Side-chain swaps in a nanobody against an Ancylobacter curlin-associated protein

The starting design is a 122-residue nanobody (VHH) that lies across a row of strands on a curlin-associated protein from Ancylobacter, possibly a single domain of the full protein. The structures are computed, and every effect on binding described here, however believable, is a prediction rather than a measurement.

Target sequence: MSLRSSLCAVALILATASTAYAENNRGSVSQSGSRNSGSIGQVGRGNSADMAQLGRGHSALSLQVGADNVVNIAQRNKKNTAGVVQSGWGNWAKVQQFGLKNNVSVSQTGRANRTRIVQMGEANVAVIDQSGWVNLAQVFQLGTGSQVVNNQTGHHNVLVAVQR

Starting nanobody: QVQLVESGGGVVQAGGSLRLSCAASGSISTLKVMAWYRQAPGNVRRLVAAINLRDGSPNYEDSVRGRFTISRDNAENTVSLQMNSLKPEDTAIYYCNVYYKDRRLGRLEHSWGQGTQVTVSS

This is the structural model for those sequences.
């Protein structure tokens, strides 16, 4: 009786520790250079946000509401602007802005939506809105002044855009 | 540029209830998420509850789940936070925040309200 009770107590403590870890949101902002602005908001469990801003005048804004949402924003050079809002479960976004004055807006509502955006040129704009589940958007903008506006509603919709 | 006005704060005894309201106005384009944050003395501002304005789905910090309810008005520019079973640790300045898409370029922006004090005495 007492030995089994002691073992049960130890097992409950270990399970509690595992549950506490599952509630962690993780956020990291790395800023190098001047006049960079980053903001991370997270409510829920297991959300992960990483921002890296190298250079000058970048702006990054992320909000994660729900569970297991992942956002990664990398900005280099000058004056890139990124905003990502994820609401739901398991949404994934990666934004890489390596050029000048590029602008990204990503909104993901629902489940397991994925967006990847790469902007290497100048003054490119990508606006992606995903609502539903398992929607995929991949955008590569390599030139100057290109624009993508995409709204995916439903599930298993796919966009691949390459603009030079 | 969206302006936010909070109301409904005050002083209440532990176990009591309060209802906060946040009205959004100004150049309204596409509102995405409205949220409540709170800041207790000596602490950072922490997100407490949020509602997705497209589908109405709410999310809560664990410490308030089951006690607080975030909801929106049918007009979609006002959200409320019903706070029940209040505890002294709920004492804070409560701020409304909105994430919205600017109509011209579709850029995601956010705006803050002025804050409203909630004090829960034991």
């Amino acid at each position: 009786m007492s030995l089994r009770s002691s073992l049960c107590a130890v097992a409950l403590i270990l399970a509690t520790a595992s549950t506490a870890y599952a509630e962690n949101n993780r956020g990291s902002v790395s800023q190098s250079g001047s006049r960079n602005s980053g903001s991370i908001g997270q409510v829920g469990r297991g959300n992960s946000a990483d921002m890296a801003q190298l250079g000058r005048g970048h702006s990054a804004l992320s909000l994660q509401v729900g569970a297991d949402n992942v956002v990664n924003i990398a900005q280099r050079n000058k004056k890139n602007t990124a905003g990502v809002v994820q609401s739901g479960w398991g949404n994934w976004a990666k934004v890489q802005q390596f050029g000048l004055k590029n602008n990204v807006s990503v909104s993901q509502t629902g489940r397991a939506n994925r967006t990847r955006i790469v902007q290497m040129g100048e003054a490119n704009v990508a606006v992606i809105d995903q609502s539903g589940w398992v929607n995929l958007a991949q955008v590569f903008q390599l030139g100057t002044g290109s624009q993508v506006v995409n709204n995916q509603t439903g599930h298993h919709n796919v966009l691949v855009a390459v603009q030079r | 540029q969206v302006q936010l006005v909070e109301s409904g704060g005050g002083v209440v005894q532990a176990g009591g209830s309060l209802r906060l309201s946040c009205a959004a106005s100004g150049s309204i384009s596409t509102l995405k998420v409205m949220a409540w944050y709170r800041q207790a003395p000596g602490n950072v501002r922490r997100l407490v509850a949020a509602i997705n304005l497209r589908d109405g789905s709410p999310n809560y910090e664990d410490s308030v789940r089951g006690r607080f309810t975030i909801s929106r008005d049918n007009a979609e520019n006002t959200v409320s936070l019903q706070m029940n079973s209040l505890k002294p640790e709920d004492t804070a300045i409560y701020y409304c925040n909105v994430y919205y898409k600017d109509r011209r370029l579709g850029r995601l922006e956010h705006s803050w309200g002025q804050g409203t004090q909630v004090t829960v005495s034991s």

Residues are numbered sequentially along each chain, not by an antibody scheme. In CDR3, the nanobody's Y99, L108 and H110 cover a patch that includes the target's L61, L63 and V85. K32 in CDR1 and R54 in CDR2 both form salt bridges with target D129. Nanobody V33 rests on target L63, A50 and N59 on target V65, and framework L47 on target V43, while N52 hydrogen-bonds to target S87. Every swap below is in the nanobody, and each candidate is compared with the parent sequence, meaning the best design up to that point.

The first candidate is H110Q, in CDR3, where the histidine lies against target L61. Predicted engagement of the target intensifies. The glutamine keeps the L61 contact and adds a hydrogen bond to target S39, probably because its flexible amide can reach a hydroxyl that the ring does not. H110Q joins the parent sequence.

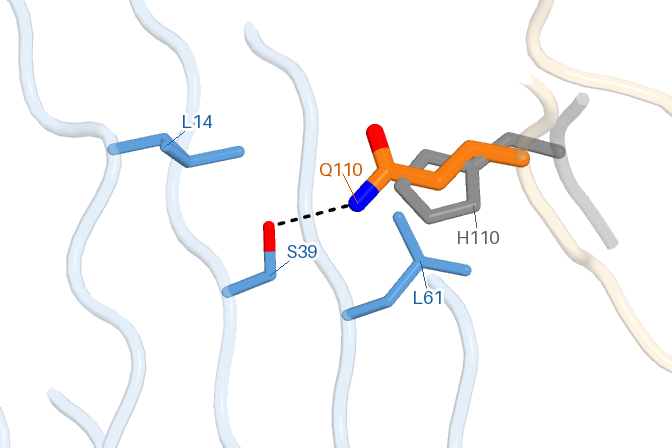
H110Q near target L14, S39 and L61, with the old side chain in gray, the new one in orange and target residues in blue. Throughout, dashed lines are the polar contacts of just the one model drawn; the text goes by what most predictions agree on, which may be fewer bonds.

Y99M replaces the CDR3 tyrosine that covers target L61, L63 and V85. Predicted binding holds, and the parent sequence stays as it is. Methionine reaches the same residues, and nanobody L47 picks up a contact with target Q42. A long, greasy side chain seems able to stand in for the aromatic ring here.

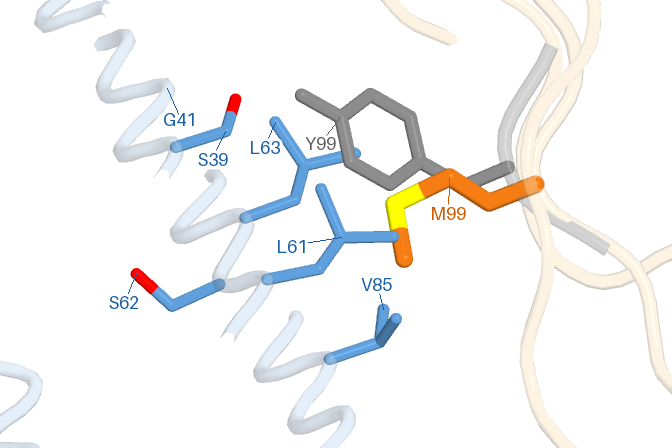
Y99M with target S39, G41, L61, S62, L63 and V85.

D55N changes a CDR2 aspartate that only grazes target T109. According to the structural model, it decreases binding, so it is dropped. The asparagine grazes T109 just as lightly, and nanobody L108 gains a contact with target L61. These contacts do not explain the loss.

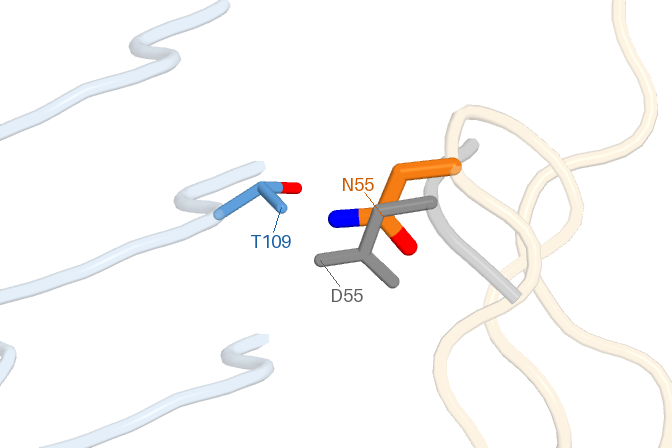
D55N beside target T109.

Y99S returns to the tyrosine over target L61, L63 and V85. This variant is predicted to bind less avidly than the parent sequence and is set aside. Serine loses L61 and hardly reaches L63 and V85, and nanobody R107 comes off target T81. New contacts from nanobody L47 to target Q42 and from nanobody D62 to target E23 evidently do not compensate. Serine is presumably too small and polar to cover this hydrophobic patch.

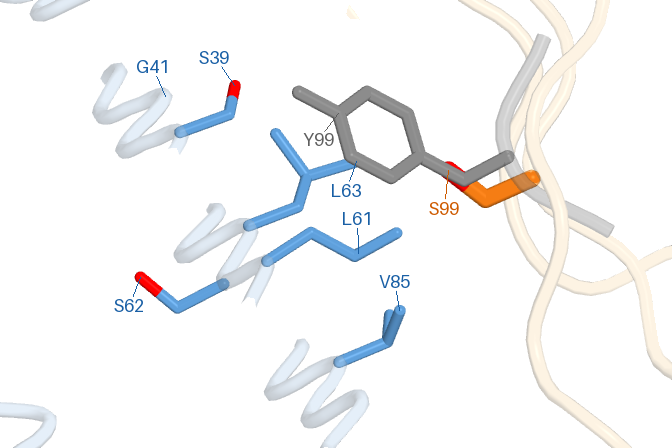
Y99S with target S39, G41, L61, S62, L63 and V85.

G106L puts a side chain on a CDR3 glycine that, in the current parent, just brushes target S105 and V127. Engagement of the target is predicted to intensify greatly. The leucine settles onto target V125 and V127, and its backbone hydrogen-bonds to target N103. The likely reason is that it buries valine surface that glycine, having no side chain, leaves uncovered. G106L is carried forward with H110Q.

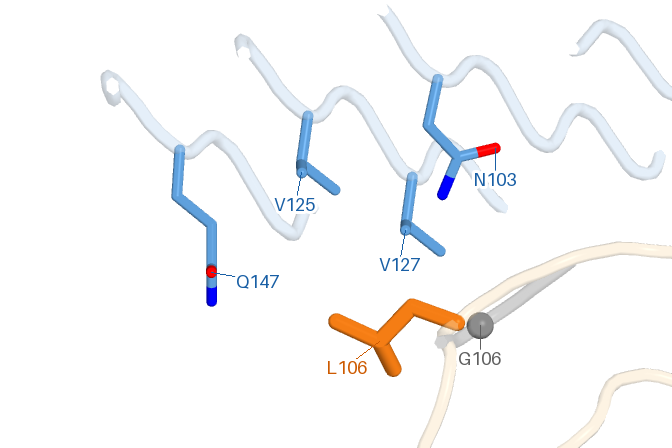
G106L with target N103, V125, V127 and Q147.

L105T alters the neighboring CDR3 leucine, whose backbone hydrogen-bonds to target N103. Modelled binding holds, so the leucine stays. Threonine makes the same bond, as you might expect of a contact that runs through the main chain.

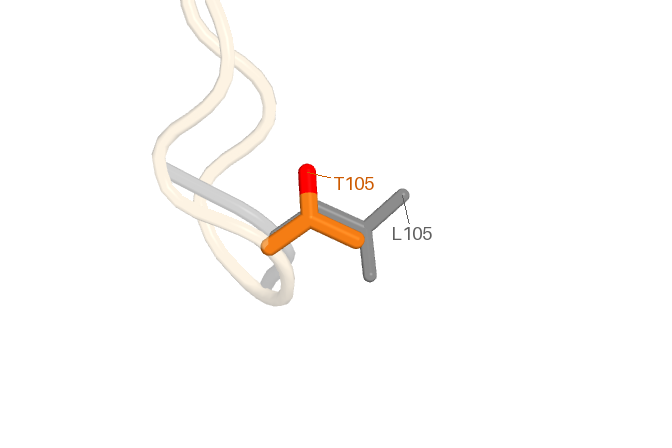
L105T, with no target residue near enough to be drawn.

K32H swaps the CDR1 lysine that leans on target S107 and pairs with target D129. In the model, this decreases binding, and the lysine is retained. Histidine hydrogen-bonds to S107 but gives up the salt bridge, and nanobody R54 loses its hold on target S131. Being shorter and mostly uncharged at neutral pH, histidine is probably a poor partner for the aspartate.

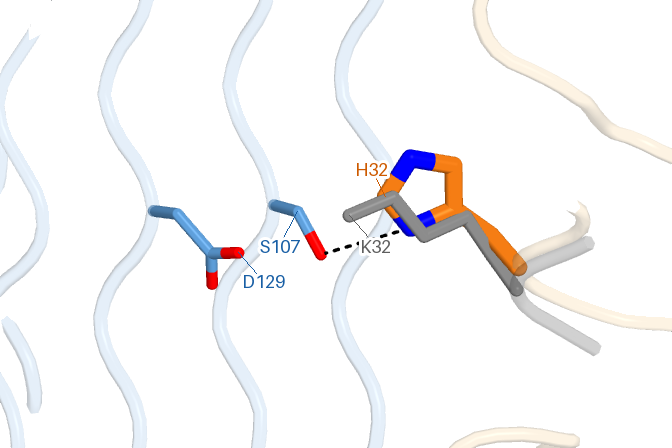
K32H with target S107 and D129.

D55E lengthens the CDR2 aspartate that skims target T109. The variant is expected to bind about as well as the parent sequence and is not adopted. Glutamate reaches far enough to rest against T109, but that extra touch seems to be worth little.

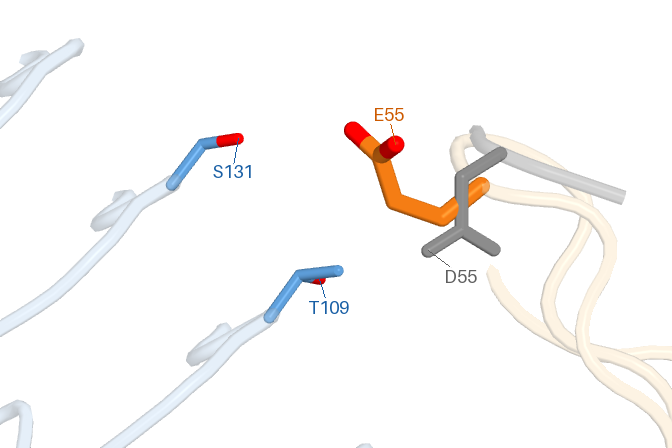
D55E with target T109 and S131.

L108F replaces the CDR3 leucine seated on target G83, V84, V85 and S105. Computed engagement wanes, so the parent keeps its leucine. The ring retains G83, V85 and S105 and extends to target V106 and S107, but it leaves V84, and nanobody Y99 loses target V85. The larger, rigid side chain may be crowding its neighbor. Touching more of the target does not guarantee a better fit.

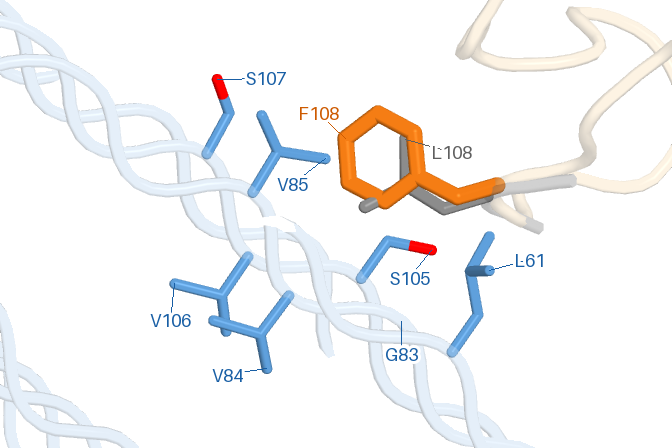
L108F with target L61, G83, V84, V85, S105, V106 and S107.

K101L changes a CDR3 lysine that makes only glancing contact with target S105 and V127. Predicted binding improves. The leucine packs against V127, while nanobody R54 shifts its hydrogen bond from target S131 to T153. A branched hydrocarbon plausibly suits the valine better than a flexible, charged side chain does, and it extends the cover that nanobody L106 provides. The parent sequence is now K101L+G106L+H110Q.

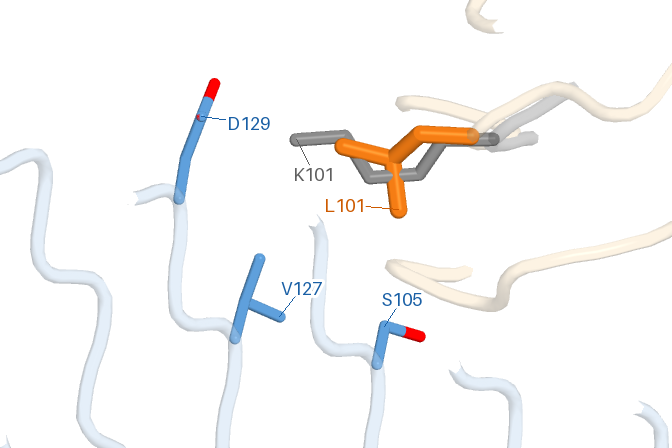
K101L with target S105, V127 and D129.

I28S changes a CDR1 isoleucine that has no lasting contact with the target. The structural model leaves binding essentially unaffected, and the swap is not kept. Serine makes no steady contact either. Nanobody K32 loses a hydrogen bond to target S107, apparently at little cost.

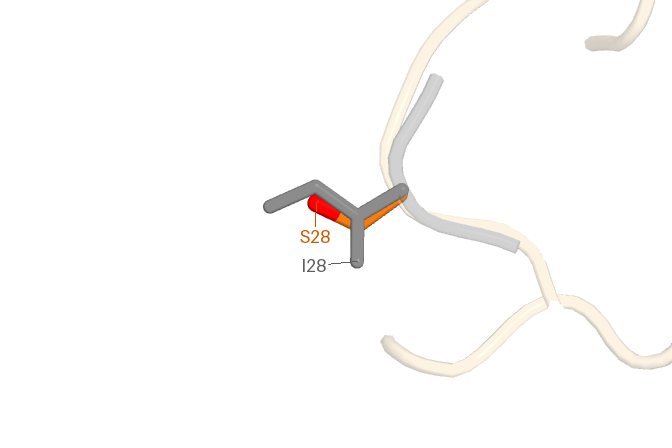
I28S, with no target residue within drawing range.

L105T comes up again, now in a parent where the leucine only brushes target N103. This candidate is predicted to bind about as avidly as the parent sequence, which stands. Threonine brushes N103 in the same way, so in both backgrounds this side chain appears to contribute little.

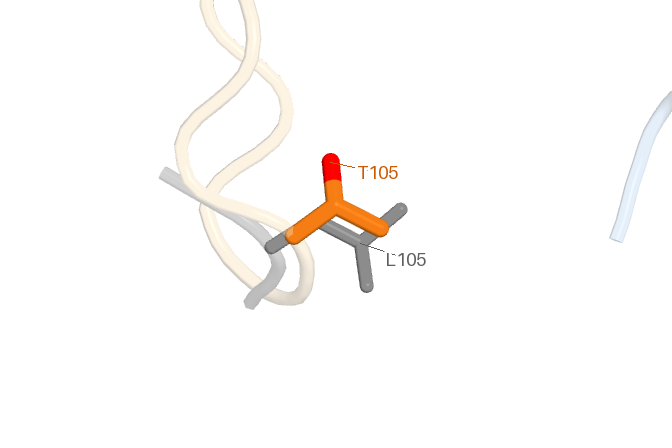
L105T in the updated parent, with no target residue close enough to show.

R107N shortens the CDR3 arginine that lies against target T81. Engagement wanes in the prediction, and the arginine stays. Asparagine makes only faint contact with target T81, N103 and S105. The long stem of arginine probably supplies packing that the shorter residue cannot.

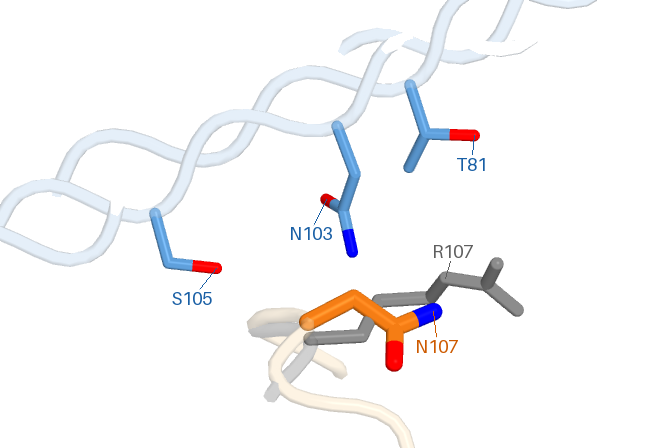
R107N with target T81, N103 and S105.

Y99E puts an acid in place of the tyrosine on target L61, L63 and V85. Predicted binding worsens sharply, and the candidate is discarded. Glutamate still touches L61 and L63 but loses V85, and nanobody L101 comes off target V127. In the framework, D62 gains a backbone hydrogen bond to target E23, while R65 sits close to the like-charged target R45. The main cost is probably burying a charge against hydrophobic residues. Together with the methionine and serine results, this suggests that position 99 needs both bulk and a largely nonpolar surface.

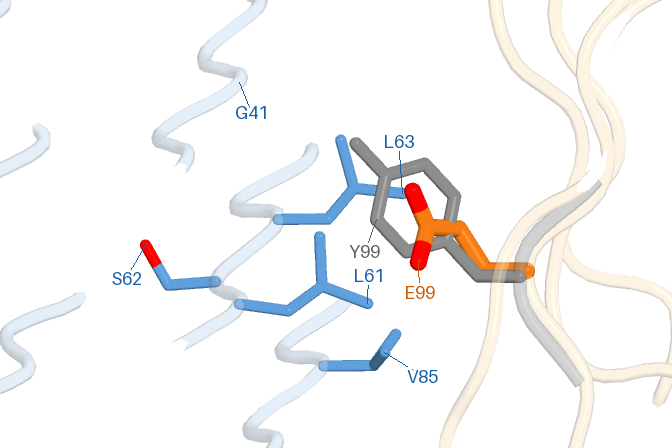
Y99E with target G41, L61, S62, L63 and V85.

D55N is also tried in this parent, where the aspartate still only skims target T109. According to the model, binding is about unchanged, and the swap is not taken up. Asparagine skims T109 too. Elsewhere, nanobody Y37, R54 and D62 gain contacts with target L14, S131 and E23 respectively, while nanobody L101 loses target V127. Since the same swap was predicted to hurt earlier, its effect may depend on the background, and the contacts give no clear reason.

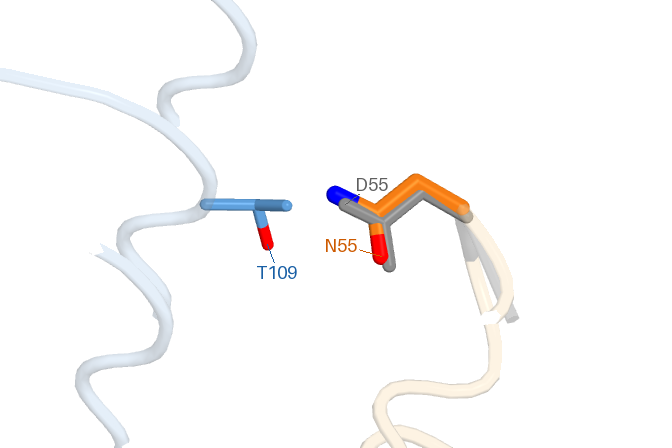
D55N in the updated parent, next to target T109.

L101N replaces the CDR3 leucine that packs against target V127. The variant is predicted to bind less avidly than the parent sequence, so the leucine remains. Asparagine hydrogen-bonds to target S105 but leaves V127. Nanobody K32 and L106 lose hydrogen bonds to target S107 and S105 respectively, R54 moves from target T153 back to S131, and L108 gains target L61. With both lysine and asparagine faring worse than leucine, nonpolar contact with V127 looks like what this position offers.

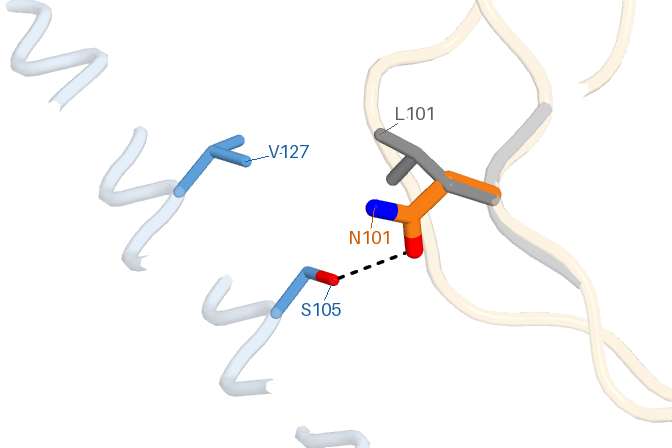
L101N with target S105 and V127.

The best design overall is K101L+G106L+H110Q, which is predicted to bind far better than the starting nanobody and has a confidently modelled interface. All three swaps are in CDR3, and G106L gives the largest predicted step.

Final nanobody: QVQLVESGGGVVQAGGSLRLSCAASGSISTLKVMAWYRQAPGNVRRLVAAINLRDGSPNYEDSVRGRFTISRDNAENTVSLQMNSLKPEDTAIYYCNVYYLDRRLLRLEQSWGQGTQVTVSS

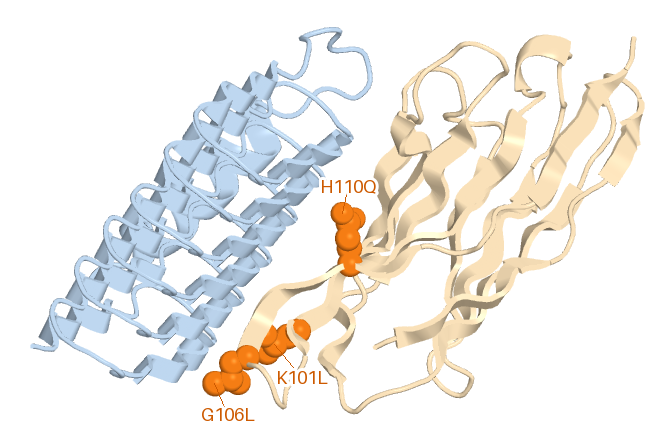
The whole final complex, with the target in pale blue, the nanobody in pale orange and the side chains that differ from the start as orange spheres.

For this target, the predictions favor well-fitted nonpolar cover of the exposed leucines and valines along its strands. Nanobody position 99 wants a large hydrophobic residue, tyrosine or methionine, over target L61, L63 and V85. Leucine is favored at 106 for target V125 and V127, at 101 for V127, and at 108 for the stretch from G83 to V85. Around that core, the models prefer lysine at 32, pairing with target D129 alongside nanobody R54, the long arginine at 107 against target T81, and glutamine at 110 to reach target S39. The contacts from nanobody V33, L47, A50, N52 and N59 persist in the final design, but these positions, like R54, are untested.

The predictions argue against a small polar or acidic residue at 99, lysine or asparagine at 101, a bare glycine at 106, phenylalanine at 108, and shortening to histidine at 32 or asparagine at 107. The swaps tried at 28, 55 and 105, where the side chains have little or no contact with the target, bring no predicted gain.